Editing a minibinder against glutathione peroxidase

The binder covers a surface near the C-terminus of glutathione peroxidase, where a short strand and neighboring helices present hydrophobic side chains and glycines among charged residues. Everything said here about structures and binding comes from computed predictions, not measurements.

Target sequence: MLAHGARAFRTNSRFFLPFTLFSSSANAQSSNPSARQLREMSVKNRVESTISENKVVVFSKSYCPYCRRAKSLFATEFPETEVTVVELDEDSEGSDIQAYLAQKTGQSTVPNIFINQKHIGGSDDLAGLNRVGGVKKLLL

Starting binder, a helical protein of 89 residues: DNEDLELKLYLLAARIVSKLDELIGSSGSPGKEKKEFRKDKKEALKLASKIDDLSEEEREELIEEFEERIYELKKIAKRMKRKERKKSR

In silico complex, binder last:
């Protein structure tokens, strides 16, 4: 039995205690995330929503030739497919987004491409997947 | 679940083809080895065209084969780079 004198014995379930207690805690309401943690959660939520709500997402930099190449592949070969582009160099959260993507995927570079919520990789990965018929498969 | 295995196979096939193209284009690869790489590329593309027809068990087996092939291709690429450096003697 793990319940020794700790004020937080109460089975702290996410549902029954909106913010659990103290330390213990009769009430966990006094614990707030730091400003940094809130910013990181906001960036995470934004990236995850972008990926989940859009069939094709290209995280990009507007001056990058590889990014242009990836966007051109979709425009030329899949013109009926809507492509969501996030230009990180023009976005106030761009560096935070790129850091989150590196943590999420292991890829710190652009373009960083997702199709149907699956991480594809960069421009060369997209071109390779296209050569074997995989892009068409993902878009169906 | 089976769709996830299918996607993984397409991605692995793409990586194999990409690595083989790199080796074919390398100045360190002799012409006879380039011919073998082209043959291997053809085989990888042939296997990729059959992915949709494989059972879940067959897809799992092919994933292991593709992962092993990628590992071997990385070893070959490292050996080719060492040969290029020694060429400058």
């Amino acid at each position: 039995m793990l319940a020794h004198g700790a004020r937080a014995f109460r089975t702290n379930s996410r549902f029954f205690l909106p913010f659990t207690l103290f330390s213990s805690s009769a009430n966990a309401q006094s614990s707030n995330p730091s400003a940094r943690q809130l910013r990181e959660m906001s960036v995470k939520n934004r990236v995850e929503s972008t990926i989940s709500e859009n069939k094709v997402v290209v995280f990009s930099k507007s001056y990058c030739p590889y990014c242009r190449r990836a966007k051109s592949l979709f425009a030329t070969e899949f013109p009926e497919t809507e492509v969501t582009v996030v230009e990180l160099d023009e976005d106030s959260e761009g560096s935070d987004i790129q850091a989150y993507l590196a943590q999420k995927t292991g890829q710190s570079t652009v373009p960083n491409i997702f199709i149907n919520q699956k991480h594809i990789g960069g421009s060369d990965d997209l071109a390779g997947l296209n050569r074997v018929g995989g892009v068409k498969k993902l878009l169906l | 679940d089976n769709e996830d295995l299918e996607l993984k196979l397409y991605l692995l096939a793409a990586r194999i083809v990409s690595k083989l193209d790199e080796l074919i284009g390398s100045s360190g690869s002799p012409g006879k080895e380039k011919k073998e790489f082209r043959k291997d590329k053809k085989e990888a593309l042939k296997l990729a065209s059959k992915i949709d027809d494989l059972s879940e068990e067959e897809r799992e087996e092919l994933i292991e084969e593709f992962e092993e092939r990628i590992y071997e291709l990385k070893k070959i690429a490292k050996r080719m780079k060492r040969k290029e450096r020694k060429k400058s003697r």

At the start, the binder's first helix lays L7 against target K118 and L138, Y10 across V132, G133, G134 and K137, L11 against L129, and A14 against G128. Binder D4, D21 and D52 form salt bridges with target K118, R131 and K137, respectively. Throughout, residues numbered above 100 belong to the target and the rest to the binder. Each variant is made from and compared with the reference, the best design so far.

Problem: What does L11F/L12A, in the first helix, do to the starting design?

Solution: Predicted affinity increases, and this variant becomes the reference. F11 keeps the leucine's contact with target L129 and also reaches I120 on the strand. Binder A14 now meets L129 and E6 meets K137, although D4 loses its salt bridge. Position 12 has no lasting target contact, so the ring's wider hydrophobic reach is the likelier cause.

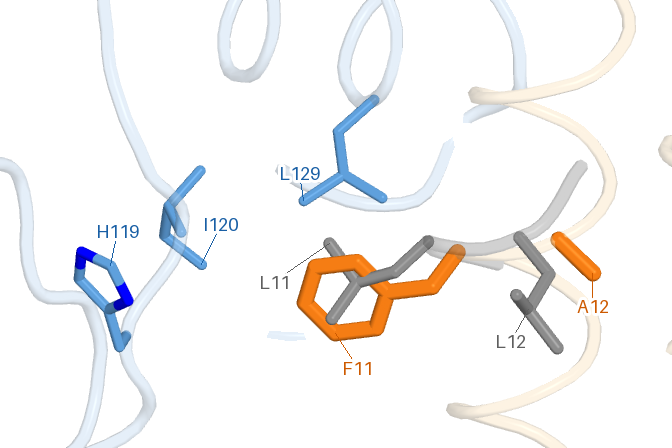
L11F/L12A near target H119, I120 and L129, with old side chains gray, new ones orange and target residues blue. Here and below, any dashes link polar atoms that lie close in one sampled model; some don't hold up in repeat predictions, and the text doesn't count them.

Problem: How does L7I/Y10T fare in the same helix?

Solution: It scores far below the reference and cannot be placed reliably on the target. L7 lay against K118 and L138, while Y10 covered V132, G133, G134 and K137. Glycines leave backbone exposed for a flat ring to rest on, and threonine is probably too short to cover it.

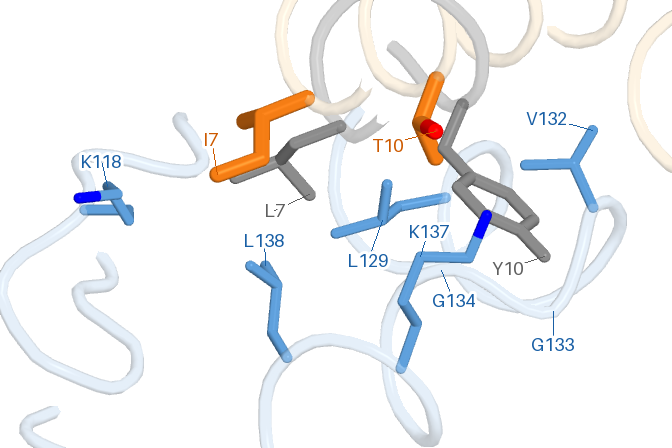
L7I/Y10T with target K118, V132, G133, G134, K137 and L138.

Problem: What follows from V17W/S18E/D52W, spanning the first two helices?

Solution: Predicted affinity is about the same, and the edits are not kept. W17 rests on target R131, which valine only grazed, and E18 adds a salt bridge to it. W52 replaces a salt bridge to K137 with packing. Other contacts form too, but E6 leaves K137 and L7 leaves L138, so gains and losses may cancel.

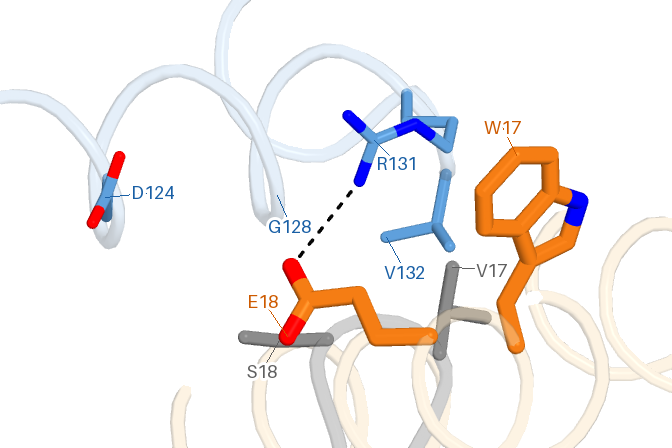
V17W/S18E beside target D124, G128, R131 and V132.

Problem: How does the first helix respond to F11Y/A13L/A14E?

Solution: The variant is predicted to bind far worse, with no dependable bound arrangement. The original residues met hydrophobic partners: F11 touched I120 and L129, A13 touched V132, and A14 touched L129. A hydroxyl, extra bulk or a buried charge could each disturb this close fit.

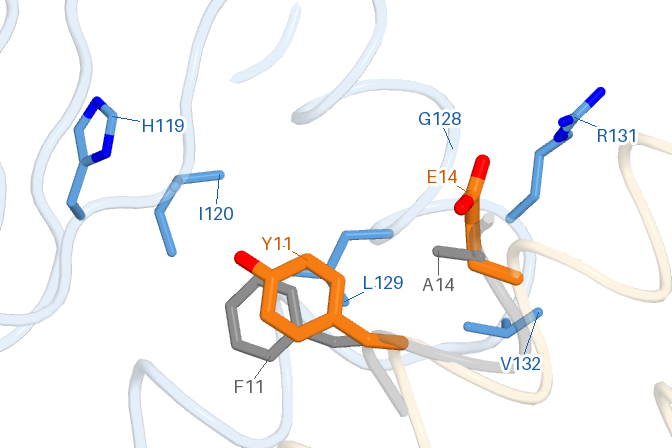
F11Y/A14E with target I120, G128, L129 and V132.

Problem: What happens with S18V in the first helix and D52E in the second?

Solution: The pair scores above the reference and is carried forward. V18 brushes target D124, D125 and G128, where serine had no regular contact, while E52 gives up the salt bridge and only skims K137. The binder shifts, bringing F11 onto K118 and L138 and L45 onto R131. This new seating may matter more than either edited side chain's own contacts.

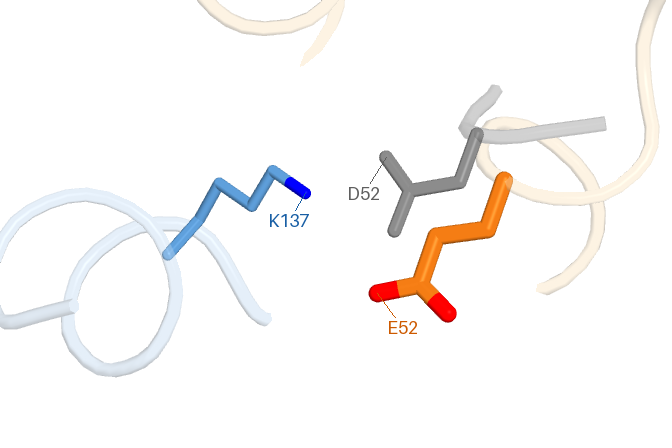
D52E beside target K137.

Problem: Where does L7E/Y10F/A13K, all in the first helix, leave the design?

Solution: Predicted affinity decreases sharply, and no convincing complex emerges. L7 lay against K137 and L138, and A13 against V132, so two charges arrive at largely nonpolar contacts, where shedding water is probably costly. Any effect of removing the Y10 hydroxyl cannot be separated from theirs.

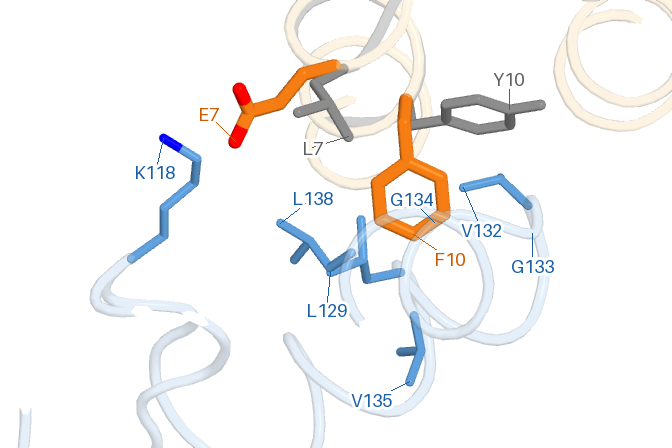
L7E/Y10F overlaid on the earlier pose, with target K118, V132, G133, G134 and L138.

Problem: What do tryptophans in the first and second helices, F11W/L45W, bring?

Solution: This variant scores far below the reference, and its placement is uncertain. F11 fitted among K118, I120, L129 and L138, and L45 leaned on R131. The larger rings may overcrowd either site or both.

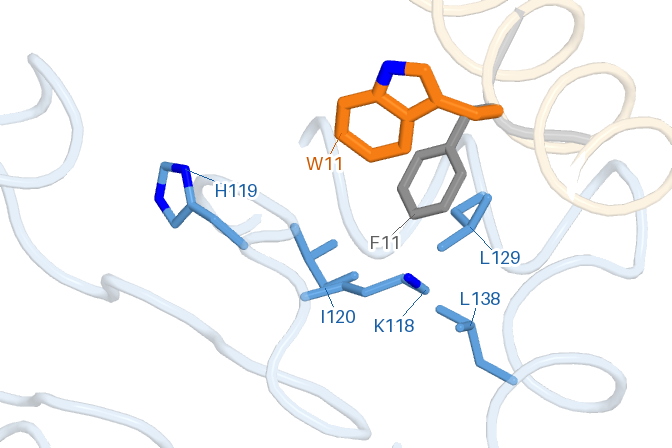
F11W overlaid on the earlier pose, among target K118, I120, L129 and L138.

Problem: What is the effect of L7I/F11A in the first helix?

Solution: The design is predicted to bind much worse and finds no reliable position. L7 touched K137 and L138, next to the patch covered by F11. Alanine's methyl group cannot span I120, L129 and L138, which makes loss of the ring the likely cause.

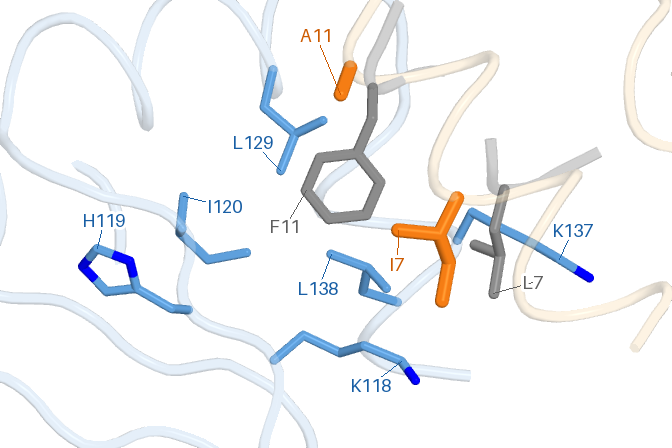
L7I/F11A with target K118, I120, L129, K137 and L138.

Problem: How does D4E/L7I/K87A, in the first and third helices, compare?

Solution: It is predicted to bind better and becomes the reference. The binder shifts, and I7 reaches K118 while retaining the leucine's contacts with K137 and L138. Positions 4 and 87 have no persistent target contact before or after. Isoleucine's shape may help, though it is not tested alone. Its acceptance here suggests that Y10T and F11A drove the earlier losses involving L7I.

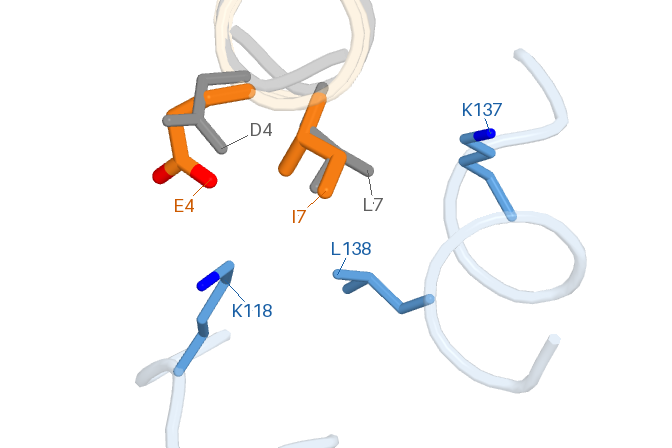
D4E/L7I near target K118, K137 and L138.

Problem: What comes of replacing an alanine in each of the first two helices, A13V/A48K?

Solution: Predicted affinity decreases greatly, leaving no trustworthy model of the complex. Both alanines sat against target V132. Their small size probably lets the two helices approach that valine, and a branched or long replacement could hold them away.

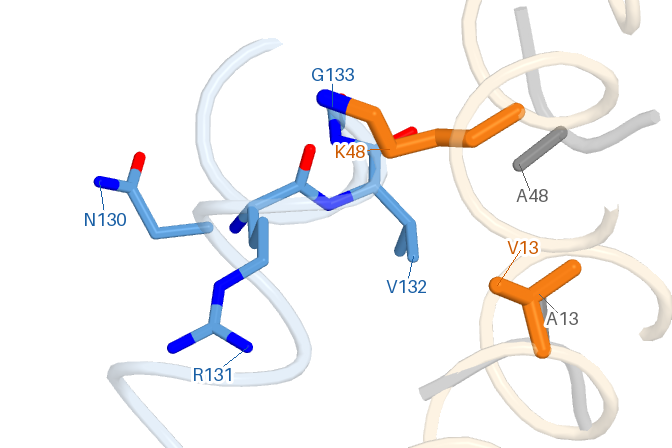
A13V/A48K overlaid on the earlier pose, with target N130, R131, V132 and G133.

Problem: How does F11M/D21T/D40F, across the first two helices, perform?

Solution: It scores below the reference. Flexible M11 retains K118 but loses the ring's contacts with I120, L129 and L138, and binder A13 leaves V132. T21 drops the salt bridge to R131, while position 40 stays out of contact. The loss of hydrophobic packing is a plausible explanation.

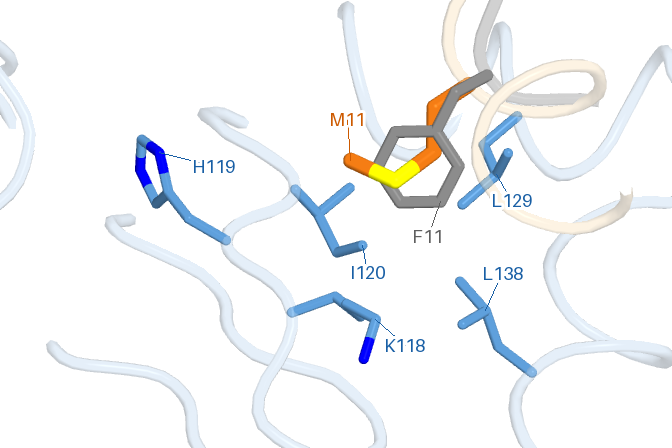
F11M among target K118, I120, L129 and L138.

Problem: What does K41H/A48V do in the second helix?

Solution: The variant is predicted to bind far worse. H41 only grazes R131, where lysine placed a like charge nearby, and V48 still touches V132. These contacts do not explain so large a drop, although crowding at position 48 is possible.

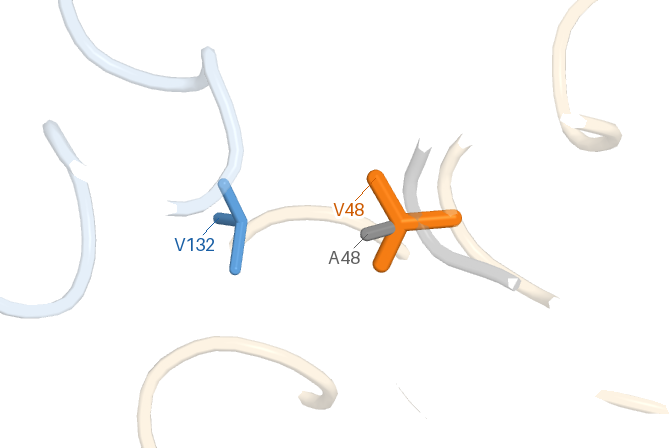
A48V beside target V132.

Problem: What results from E6D/F11L in the first helix together with A48Q in the second?

Solution: Predicted affinity decreases steeply. L11 touches only L129, giving up K118, I120 and L138. The shorter D6 keeps the salt bridge to K137 but no longer lies along it, and Q48 remains against V132. A new salt bridge from binder E4 to K118 apparently cannot make up for the lost packing.

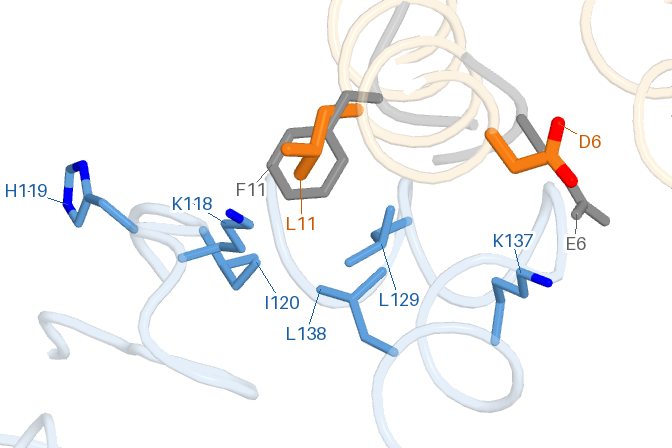
E6D/F11L with target K118, I120, L129, K137 and L138.

Problem: How do K19L in the first helix and E33D in the second affect the design?

Solution: The variant scores about level with the reference, which is retained. Neither position engages the target before or after, consistent with the unchanged result. A salt bridge appears between binder R15 and target D125 without evident benefit.

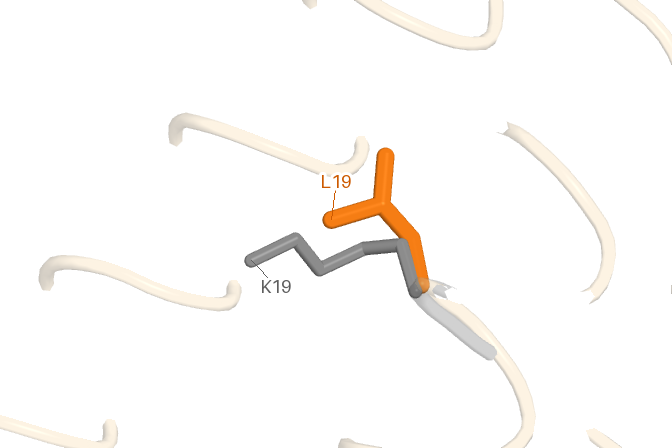
K19L, with no target residue near enough to be drawn.

Problem: What does E6D/F11Y change in the first helix?

Solution: It is predicted to bind much worse. D6 loses both the packing and the salt bridge with K137, Y11 keeps only I120 of the phenylalanine's partners, and binder L45 leaves R131. The hydroxyl may be poorly suited to this hydrophobic patch, though the shorter acid could share the blame.

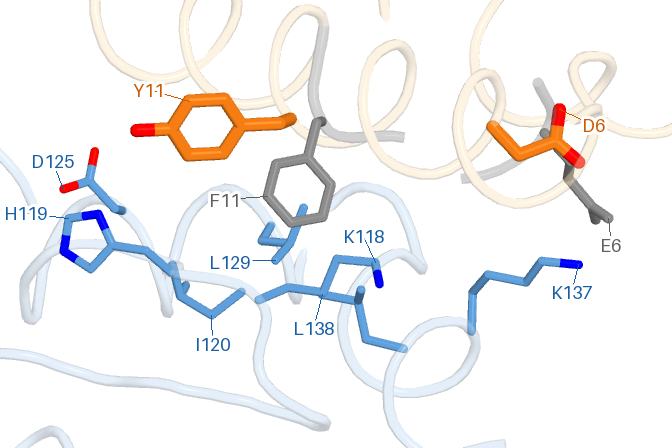
E6D/F11Y near target K118, I120, D125, L129, K137 and L138.

Problem: How does E6S/A48L, in the first and second helices, turn out?

Solution: It scores far below the reference. Short, neutral S6 no longer holds K137. L48 still meets V132, now joined by binder V17 and L45, but A13 leaves V132, A14 moves from L129 to G128, and F11 loses L138. The larger residue at 48 may be displacing the first helix.

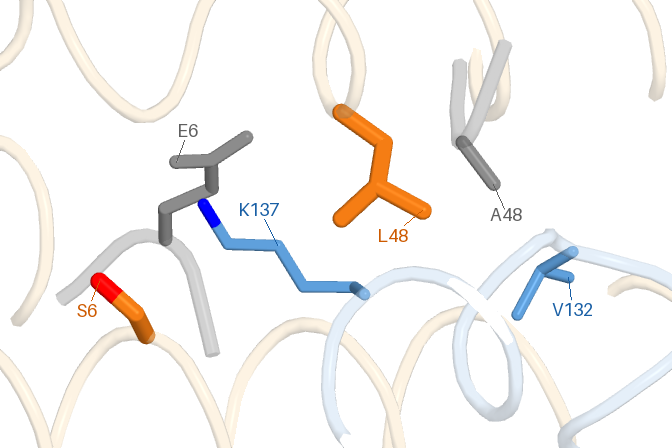
E6S/A48L with target V132 and K137.

Problem: What happens with D21T/K41L/S88A, one edit in each helix?

Solution: Predicted affinity increases, and the variant becomes the reference. D21 formed a salt bridge with target R131, while K41 held a positive charge close to it. T21 and L41 only brush that arginine, and position 88 stays out of contact. Relieving the repulsion may outweigh losing the bridge, but no edit is isolated. K41H also removed the lysine, so this reading requires that histidine or A48V carried a separate cost.

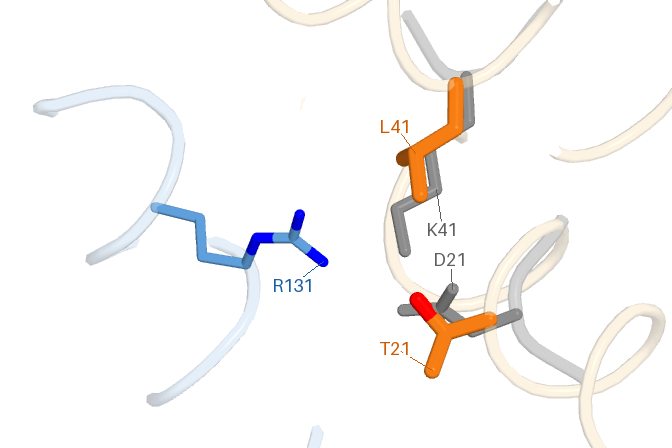
D21T/K41L beside target R131.

This last variant is the best overall and is predicted to bind far better than the start, with a confidently modelled interface. It carries D4E/L7I/L11F/L12A/S18V/D21T/K41L/D52E/K87A/S88A.

Final sequence: DNEELEIKLYFAAARIVVKLTELIGSSGSPGKEKKEFRKDLKEALKLASKIEDLSEEEREELIEEFEERIYELKKIAKRMKRKERKAAR

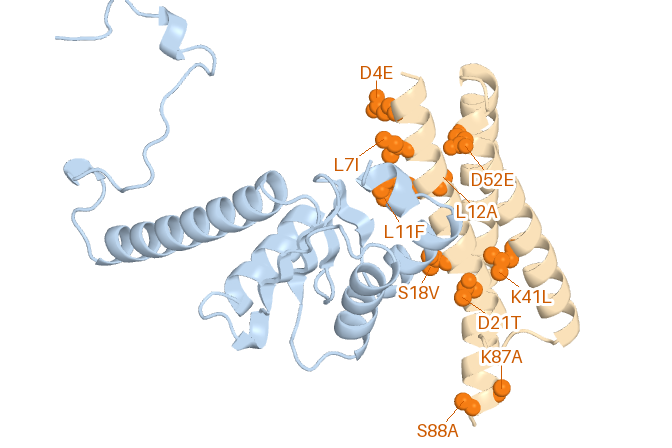
The final complex, with the target pale blue, the binder pale orange and side chains that differ from the start as orange spheres.

Against this target, the predictions favor a closely fitted hydrophobic face on the binder's first helix, although the grouped edits make each preference an inference. Phenylalanine suits position 11, where it spans target K118, I120, L129 and L138; variants with smaller, larger or more polar residues there all score lower. Beside it, the favored design has an aliphatic residue such as isoleucine at 7 against K118 and L138, and tyrosine at 10 across V132, G133, G134 and K137. Small alanines suit 13 and 48 against V132, and 14 against L129.

At the edges, the predictions favor glutamate at 6, long enough both to lie along target K137 and to pair with its charge, joined by a salt bridge from binder E3. Near target R131 they favor L45 for packing and neutral residues at 21 and 41. The changes to avoid are shortening the side chains at 6 or 10, enlarging the interface alanines, and putting charges into the hydrophobic face.